# A minibinder against a Rhodococcus MarR-type protein

The binder covered a mostly helical surface, with nonpolar side chains bordered by charged ones, on an HTH marR-type domain-containing protein from an unclassified Rhodococcus. All structures and binding effects here were computed rather than measured, so they may be mistaken.

Target: MTQYTVLLTLSDVPDMSGAQLARSCGVTQQSMAGVLNGLHRKRLIARQQSDTHGRVVLSNITSEGSLVLGRALIDVERVERTLAGSFTPEEHAAFCDFLVRTSAVFTGDALD

Starting binder, 94 residues: SGSGFAYLFEESDLPEILSQLRKAAKKAKKGSPAREPAEELEAIVEELIKNPDDPKVWRSGYDKAVDAGKRLVKAAPKSLKLVVLALLNAMARN

Predicted structure:
Amino acid sequence: MTQYTVLLTLSDVPDMSGAQLARSCGVTQQSMAGVLNGLHRKRLIARQQSDTHGRVVLSNITSEGSLVLGRALIDVERVERTLAGSFTPEEHAAFCDFLVRTSAVFTGDALD
Amino acid sequence: SGSGFAYLFEESDLPEILSQLRKAAKKAKKGSPAREPAEELEAIVEELIKNPDDPKVWRSGYDKAVDAGKRLVKAAPKSLKLVVLALLNAMARN
């Protein structure tokens, strides 16, 4: 899952395909497709076909997605403070990696 | 409409959190300060998995999860901090 990590990525880099997002997040395209479908159903991303890539579908964060992401960032910071301190940027990256790995459960594959 | 981190968290993410907590409890030595809070968090997550759509289960578990999570983070390696962070963010809300 990591709808949080996908929104964070799209807030920084617009117009990403499912393949680009899967590579960026270190998951299979199948896992990423499930995450993107959930975000789209919630209206947190918009999808459009690329004018330059033909049949490739690109994702972008919506205004609602940006608002939800902003609230999520506040929540993450508050929980970090509750646990007696801020996490380093390295620890935050590890948190995002953990969230991505938990989304791979949808595939049912053994995670080695 | 939606809000916060909990809105971005799916119930399908709970099985991996439970798996990580079980590994931590199993690897902890008998009498380790990490073992009891890991087992407490396991029980809380098991109830969430059994009752994923019941907001009372999510609410009633939060204070217990915060308490056990603080104890686990003090006693445990960095990887368990991430599990606790994910769980508490999923349960934090309104």

Each variant was compared with the parent sequence, meaning the best design up to that point. Edits always refer to the binder.

## Helix 3 and the neighboring contacts

The first variant combined V66->I and G69->S in helix 3, where the old residues grazed target T82 and L83, respectively. When the pair was modeled, the complex was destabilized. I66 packed against T82 and S69 still only brushed L83, but binder V84 lost its contact with L83. The added bulk may have eased that neighbor away.

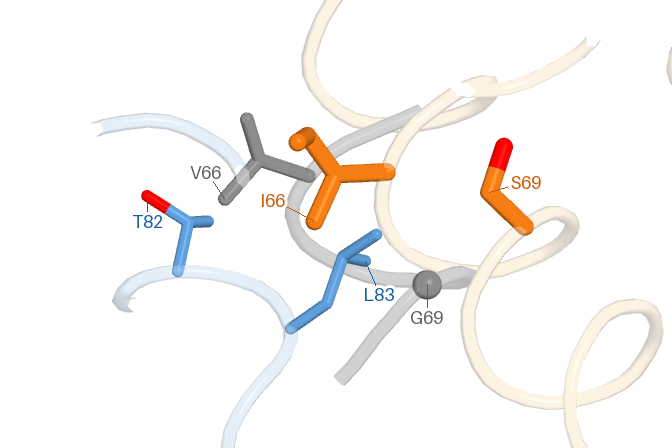
V66->I and G69->S near target T82 and L83, with old side chains gray, new ones orange and target residues blue. Here and below, any dashes link polar atoms that lie close in one sampled model; the discussion ignores those that don't recur across predictions.

Next came F5->W and L85->M. In the N-terminal loop, F5 lay against target Y4, A72, V76, F95 and L99, its backbone hydrogen bonded to D75. L85, in helix 4, touched target V79, E80 and F95. Our model estimated that these edits diminished binding. No reliable pose emerged. Tryptophan may have been too large for the site, though the flexible methionine could also have contributed.

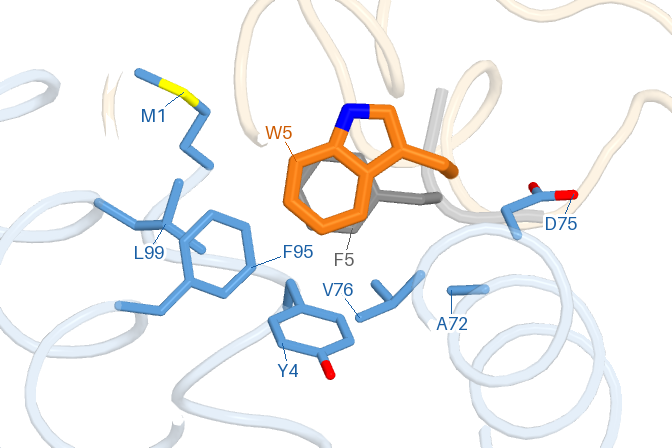
F5->W among target Y4, A72, D75, V76, F95 and L99.

E10->I removed a loop residue that hydrogen bonded to target Q3 and formed a salt bridge with K42, while L82->P replaced a helix 4 residue touching target A94 and F95. This variant was predicted to be a far weaker binder than the parent sequence, and could not be placed with confidence. Isoleucine cannot make those polar contacts and proline tends to disrupt helices, so either edit could have been responsible.

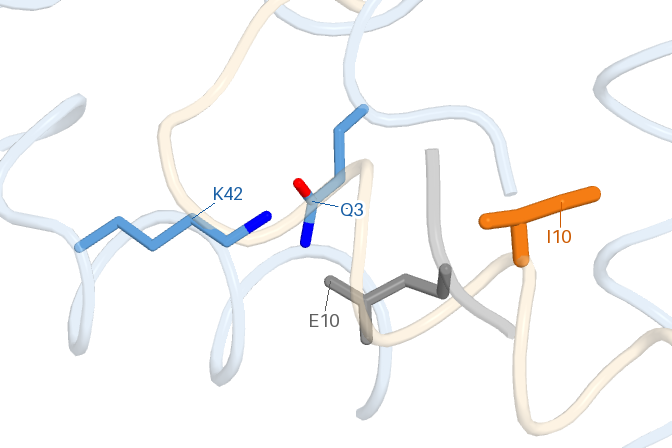
E10->I laid onto the parent's pose, beside target Q3 and K42.

The E16->D, V73->L variant altered a helix 1 contact with target T102 and a helix 3 contact with target L83. It was the weaker binder in the prediction. The shorter D16 found no steady partner, L73 reached target F87 instead of L83, and binder V84 also left L83. The new contact apparently did not repay those losses.

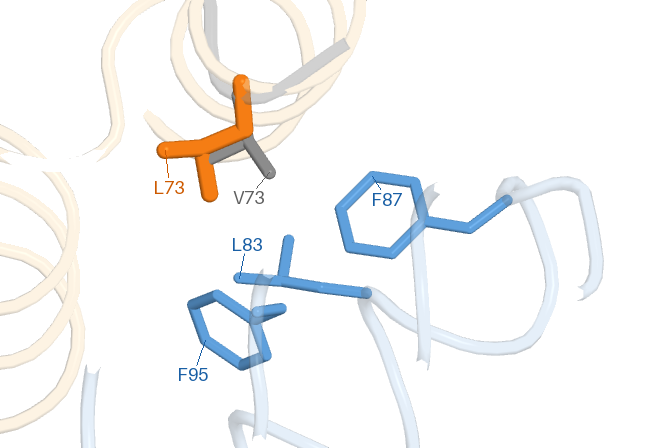
V73->L near target L83, F87 and F95, with the old binder laid onto the new pose.

## The N-terminal loop

F5->D was examined with K70->M, replacing the ring in the target's Y4/A72/V76 pocket and a helix 3 lysine resting on target T82. Predicted binding was greatly diminished, with no dependable pose. Burying a carboxylate among nonpolar groups, close to target D75, would be costly, although M70 was not tested alone.

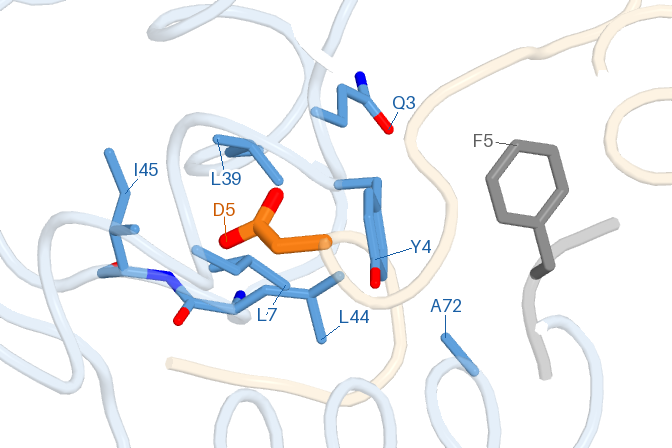
F5->D laid onto the parent's pose, with target Q3, Y4, L7, L39, L44, I45 and A72.

F5->L changed the same pocket residue, and I17->E changed a helix 1 residue with no steady target contact. In the model, the pair seemed to hurt badly, and the binding mode became uncertain. Leucine is hydrophobic but lacks the flat ring, so shape may have mattered. A charge at position 17 might also have disturbed the binder's own core.

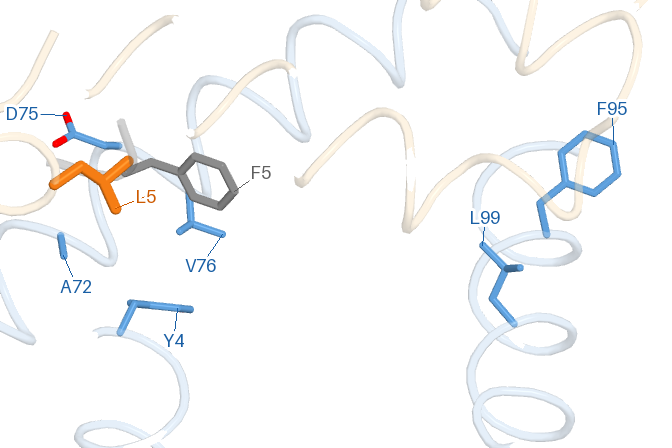
F5->L with target Y4, A72, D75, V76, F95 and L99.

G4->N came with V83->A. Loop residue G4 skimmed target V68, R71, A72 and D75, and V83 in helix 4 packed against target F98. When these edits were modeled, the complex was strongly destabilized and no convincing pose remained. The loop may have needed glycine's small size and flexibility, or alanine may have left F98 poorly covered.

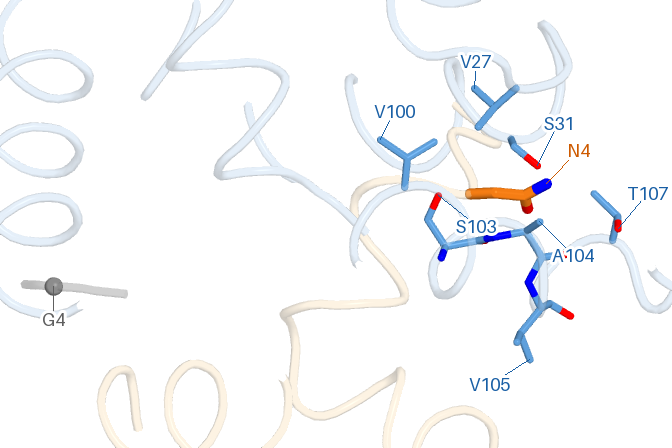
G4->N laid onto the parent's pose, with target V27, S31, V100, S103, A104, V105 and T107.

## Helix 4 and the surface around target V79

E11->P changed a helix 1 residue with no steady target contact. Its companion, N89->G, removed a helix 4 side chain that touched target V76 and V79 and hydrogen bonded to the V76 backbone. Our model estimated that binding was essentially unchanged, so the parent sequence stayed. P11 made no lasting contact and G89 only brushed V79, suggesting that the hydrogen bond was dispensable.

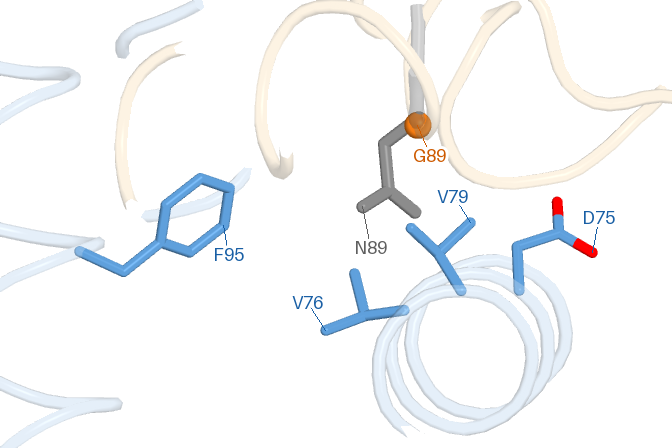
N89->G beside target D75, V76, V79 and F95.

L85->V shortened the residue lying on target V79, E80 and F95, and A92->K changed a loop residue that had no regular partner. This variant was predicted to be a stronger binder and became the parent sequence. The pose shifted, with V85 settling on target V76 and V79. Binder K81 gained contact with target E80 and binder L82 with target Y4, while binder N89 left V76 and V79. K92 made no steady contact, so the smaller valine reseating the helix was a plausible, unproven explanation.

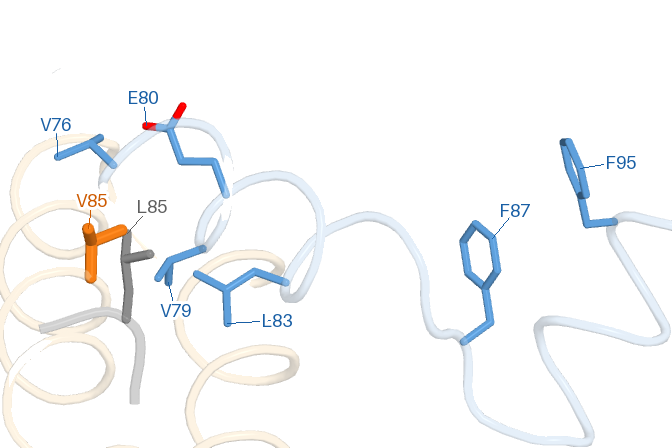
L85->V among target V76, V79, E80, L83, F87 and F95.

The F5->V, N89->V variant was built from this new parent, in which F5 touched target Y4, A72, D75 and V76, and N89 rested on D75. It was by far the weaker binder in the calculation, with no trustworthy pose. Valine probably underfilled the F5 pocket, and its branched side chain may also have fitted poorly at position 89.

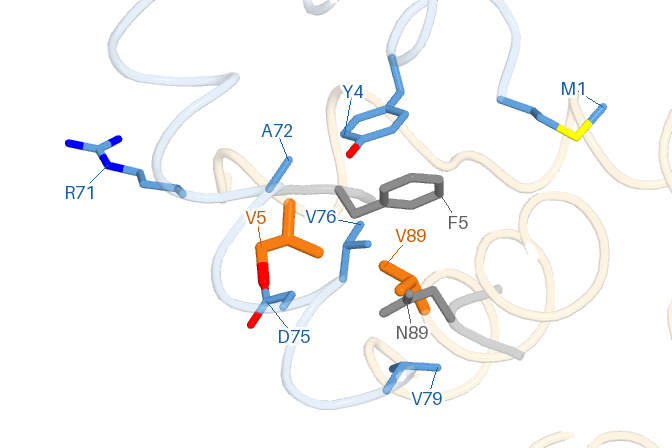
F5->V and N89->V with target M1, Y4, R71, A72, D75, V76 and V79.

F9->D was examined together with K74->Y. Loop residue F9 only grazed target M1, and K74 in helix 3 had no steady target contact. Modeled binding was sharply diminished, and the binder could not be reliably positioned. The contacts did not explain this, although F9 might have supported the loop from within the binder.

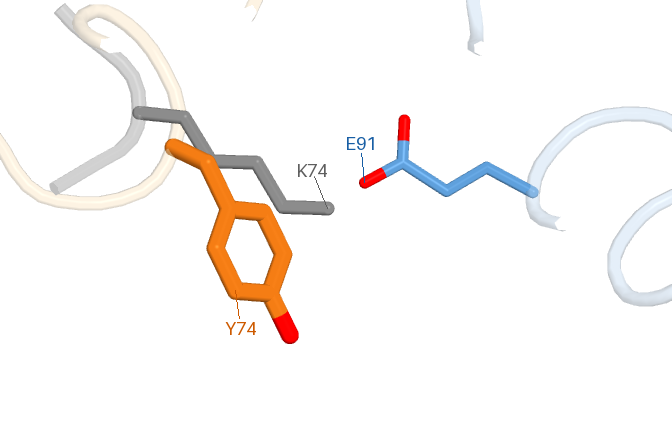
K74->Y laid onto the parent's pose, with target E91.

A86->F and N89->A both fell in helix 4, where A86 touched target M1 and N89 touched target D75. In the prediction they seemed to help, and both were carried forward. F86 reached target Y4 as well as M1, while A89 only skimmed D75 and V79. Binder V73 gained target L83 and binder V85 gained E80, although binder K81 lost its salt bridge to E80 and binder L82 left Y4. The added ring may have filled space beside Y4, but its effect was not separated from the alanine's.

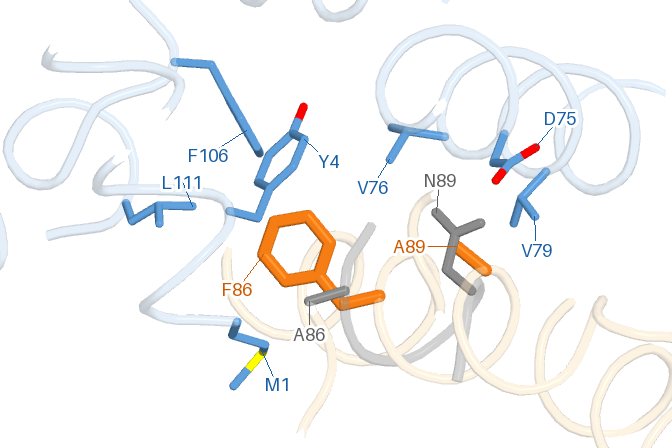
A86->F and N89->A with target M1, Y4, D75, V76, V79, F106 and L111.

## Target F98 and the rim of the interface

F9->E replaced the ring that brushed target M1, and L82->N replaced a leucine now lying on target F98. When they were modeled, the complex was greatly destabilized and no clear pose formed. Both edits made a hydrophobic residue polar, which could have cost internal support at position 9, coverage of F98, or both.

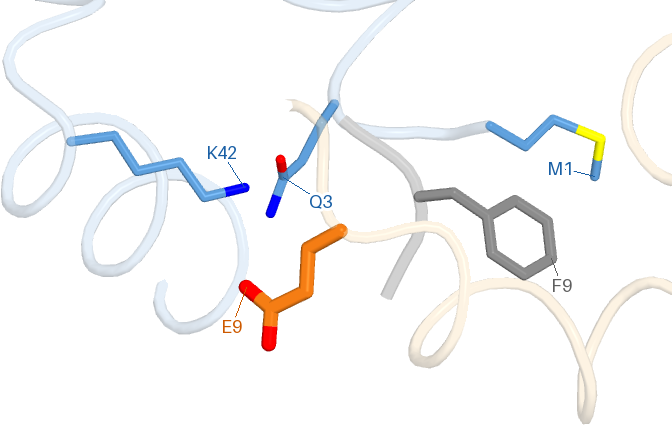
F9->E near target M1, Q3 and K42.

K70->E reversed the charge of a residue touching target T82 and L83, while K92->R changed one that grazed target R78. Our model estimated little change in binding, and neither edit was kept. E70 moved to target S86, and R92 packed against R78 despite their like charges. These positions may have been tolerant, or the effects may have canceled.

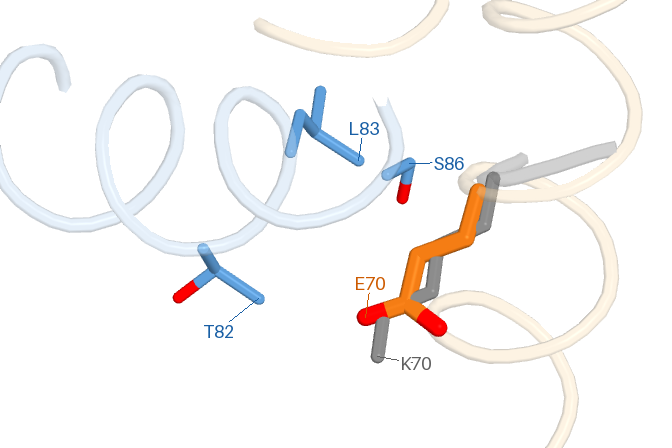
K70->E beside target T82, L83 and S86.

S3->M replaced a loop serine that touched and hydrogen bonded to target R71, and L82->H replaced the leucine on target F98. The variant was predicted to be a stronger binder and became the parent sequence. M3 packed against R71 and H82 against F98, while binder V84 took over from binder V73 on target L83. Methionine can lie along arginine's nonpolar stem and histidine offers a ring to F98, so either could have contributed.

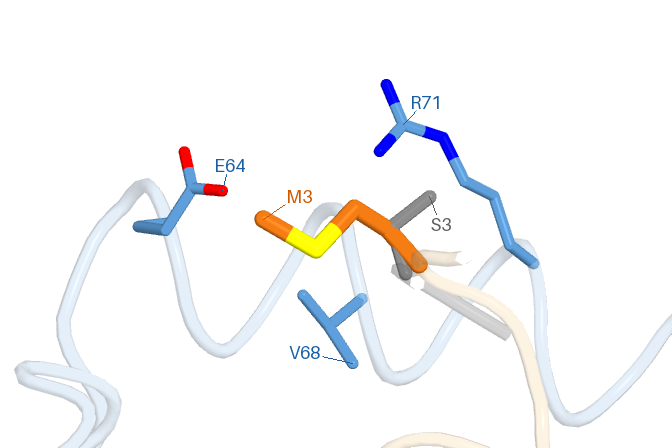
S3->M with target E64, V68 and R71.

The H82->L, A89->G variant restored leucine opposite target F98 and trimmed an alanine that brushed target V79. It was predicted to be much the weaker binder. L82 now had no steady contact, G89 still grazed V79, and binder E10 gained a hydrogen bond to target Q3. Since glycine at 89 had been tolerated earlier, losing histidine seemed the likelier cause, though glycine might have loosened the helix in this background.

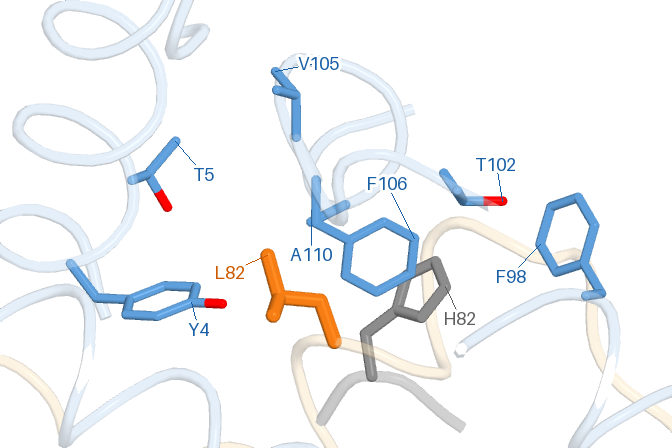
H82->L with target Y4, T5, F98, T102, V105, F106 and A110.

## Binder positions 85 and 9

Q20->K was examined with V85->L. Q20 in helix 1 had no steady target contact, whereas V85 touched target V79, E80 and F98. Predicted binding was diminished. K20 found no partner, L85 traded F98 for target L83, and binder V84 lost L83. The longer leucine may have displaced its neighbor.

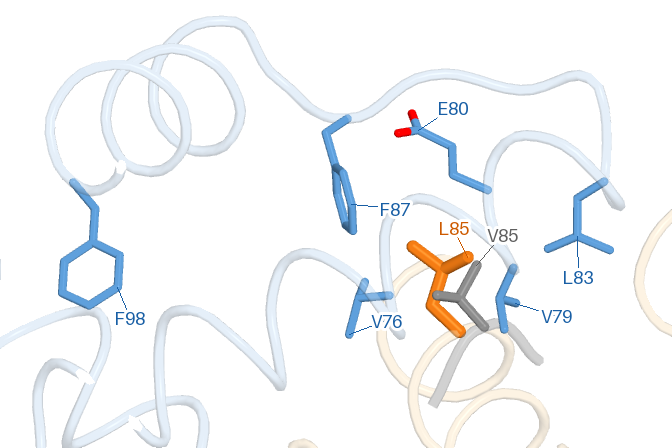
V85->L among target V76, V79, E80, L83, F87 and F98.

F9->I and D13->M changed residues beside target M1, which F9 grazed and D13, in helix 1, packed against. The pair seemed to hurt in the model. The pose shifted, bringing I9 onto target T2 and M13 onto T2, T102 and S103. Binder F5 gained target F95 and L99, and binder L8 formed a backbone hydrogen bond with target Q3. However, binder Y7 left target V68, and binder E10 lost target Q3 and the K42 salt bridge. Those loop contacts may have been worth more than the new ones.

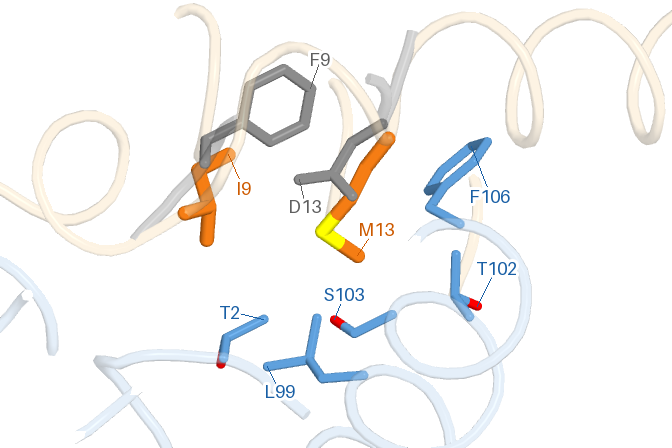
D13->M and F9->I near target T2, L99, T102, S103 and F106, with the old binder laid onto the new pose.

F9->I was also paired with V85->L, changing the light contact with target M1 and the packing on target V79, E80 and F98. When this variant was modeled, the complex was strongly destabilized. In a shifted pose, I9 still grazed M1 and L85 touched target V76, V79, F87 and F95. Binder F5, E16 and I17 gained target F95, T102 and F98, respectively, but binder K70 left target L83, and binder E10 again lost Q3 and K42. That recurring loss suggested that F9 helped position the loop.

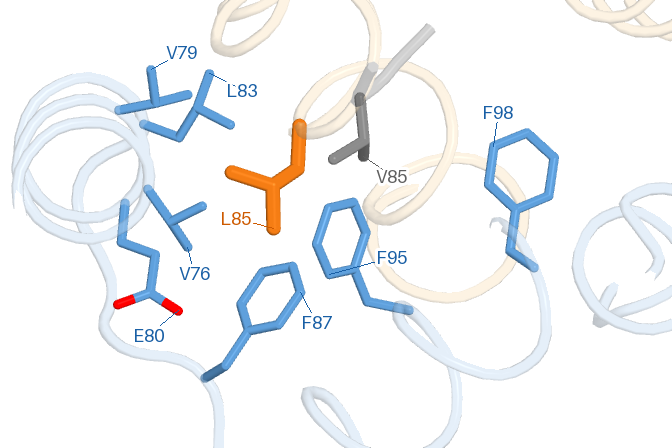
V85->L with target V76, V79, E80, L83, F87, F95 and F98.

## The whole interface

The best design carried S3->M, L82->H, L85->V, A86->F, N89->A and A92->K. It was predicted to bind far better than the starting sequence, with a confidently modeled interface.

Final binder: SGMGFAYLFEESDLPEILSQLRKAAKKAKKGSPAREPAEELEAIVEELIKNPDDPKVWRSGYDKAVDAGKRLVKAAPKSLKHVVVFLLAAMKRN

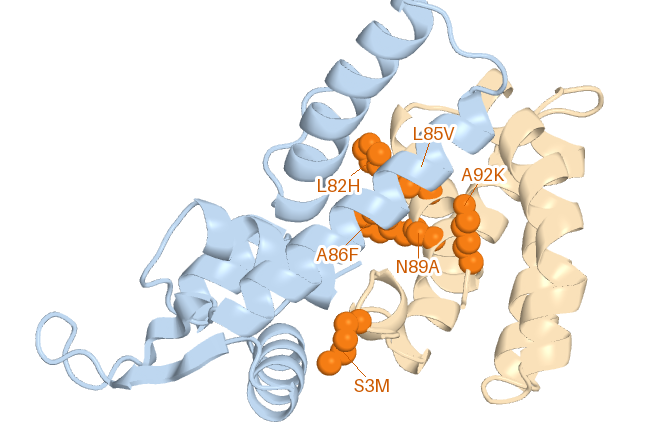
The final complex, with the target pale blue, the binder pale orange and side chains that differ from the start shown as orange spheres.

The predictions favored a binder that gripped this target with its N-terminal loop and helix 4. In the loop, that meant phenylalanine at 5 against target Y4, A72 and V76, and glutamate at 10 paired with target K42. Binder Y7 and L8, never edited, covered target L44, L7 and V68, while methionine at 3 lay along target R71. In helix 4, the preferred set was histidine at 82 on target F98, compact valine at 85 on V79 and E80, phenylalanine at 86 on M1 and Y4, and alanine at 89. Binder V84 and L88 added nonpolar cover for target L83.

Because edits came in pairs, these individual preferences remained inferences. The predictions argued against replacing binder F5 or F9, lengthening V85, putting proline or asparagine at 82, and accepting new contacts at the cost of the salt bridge to target K42.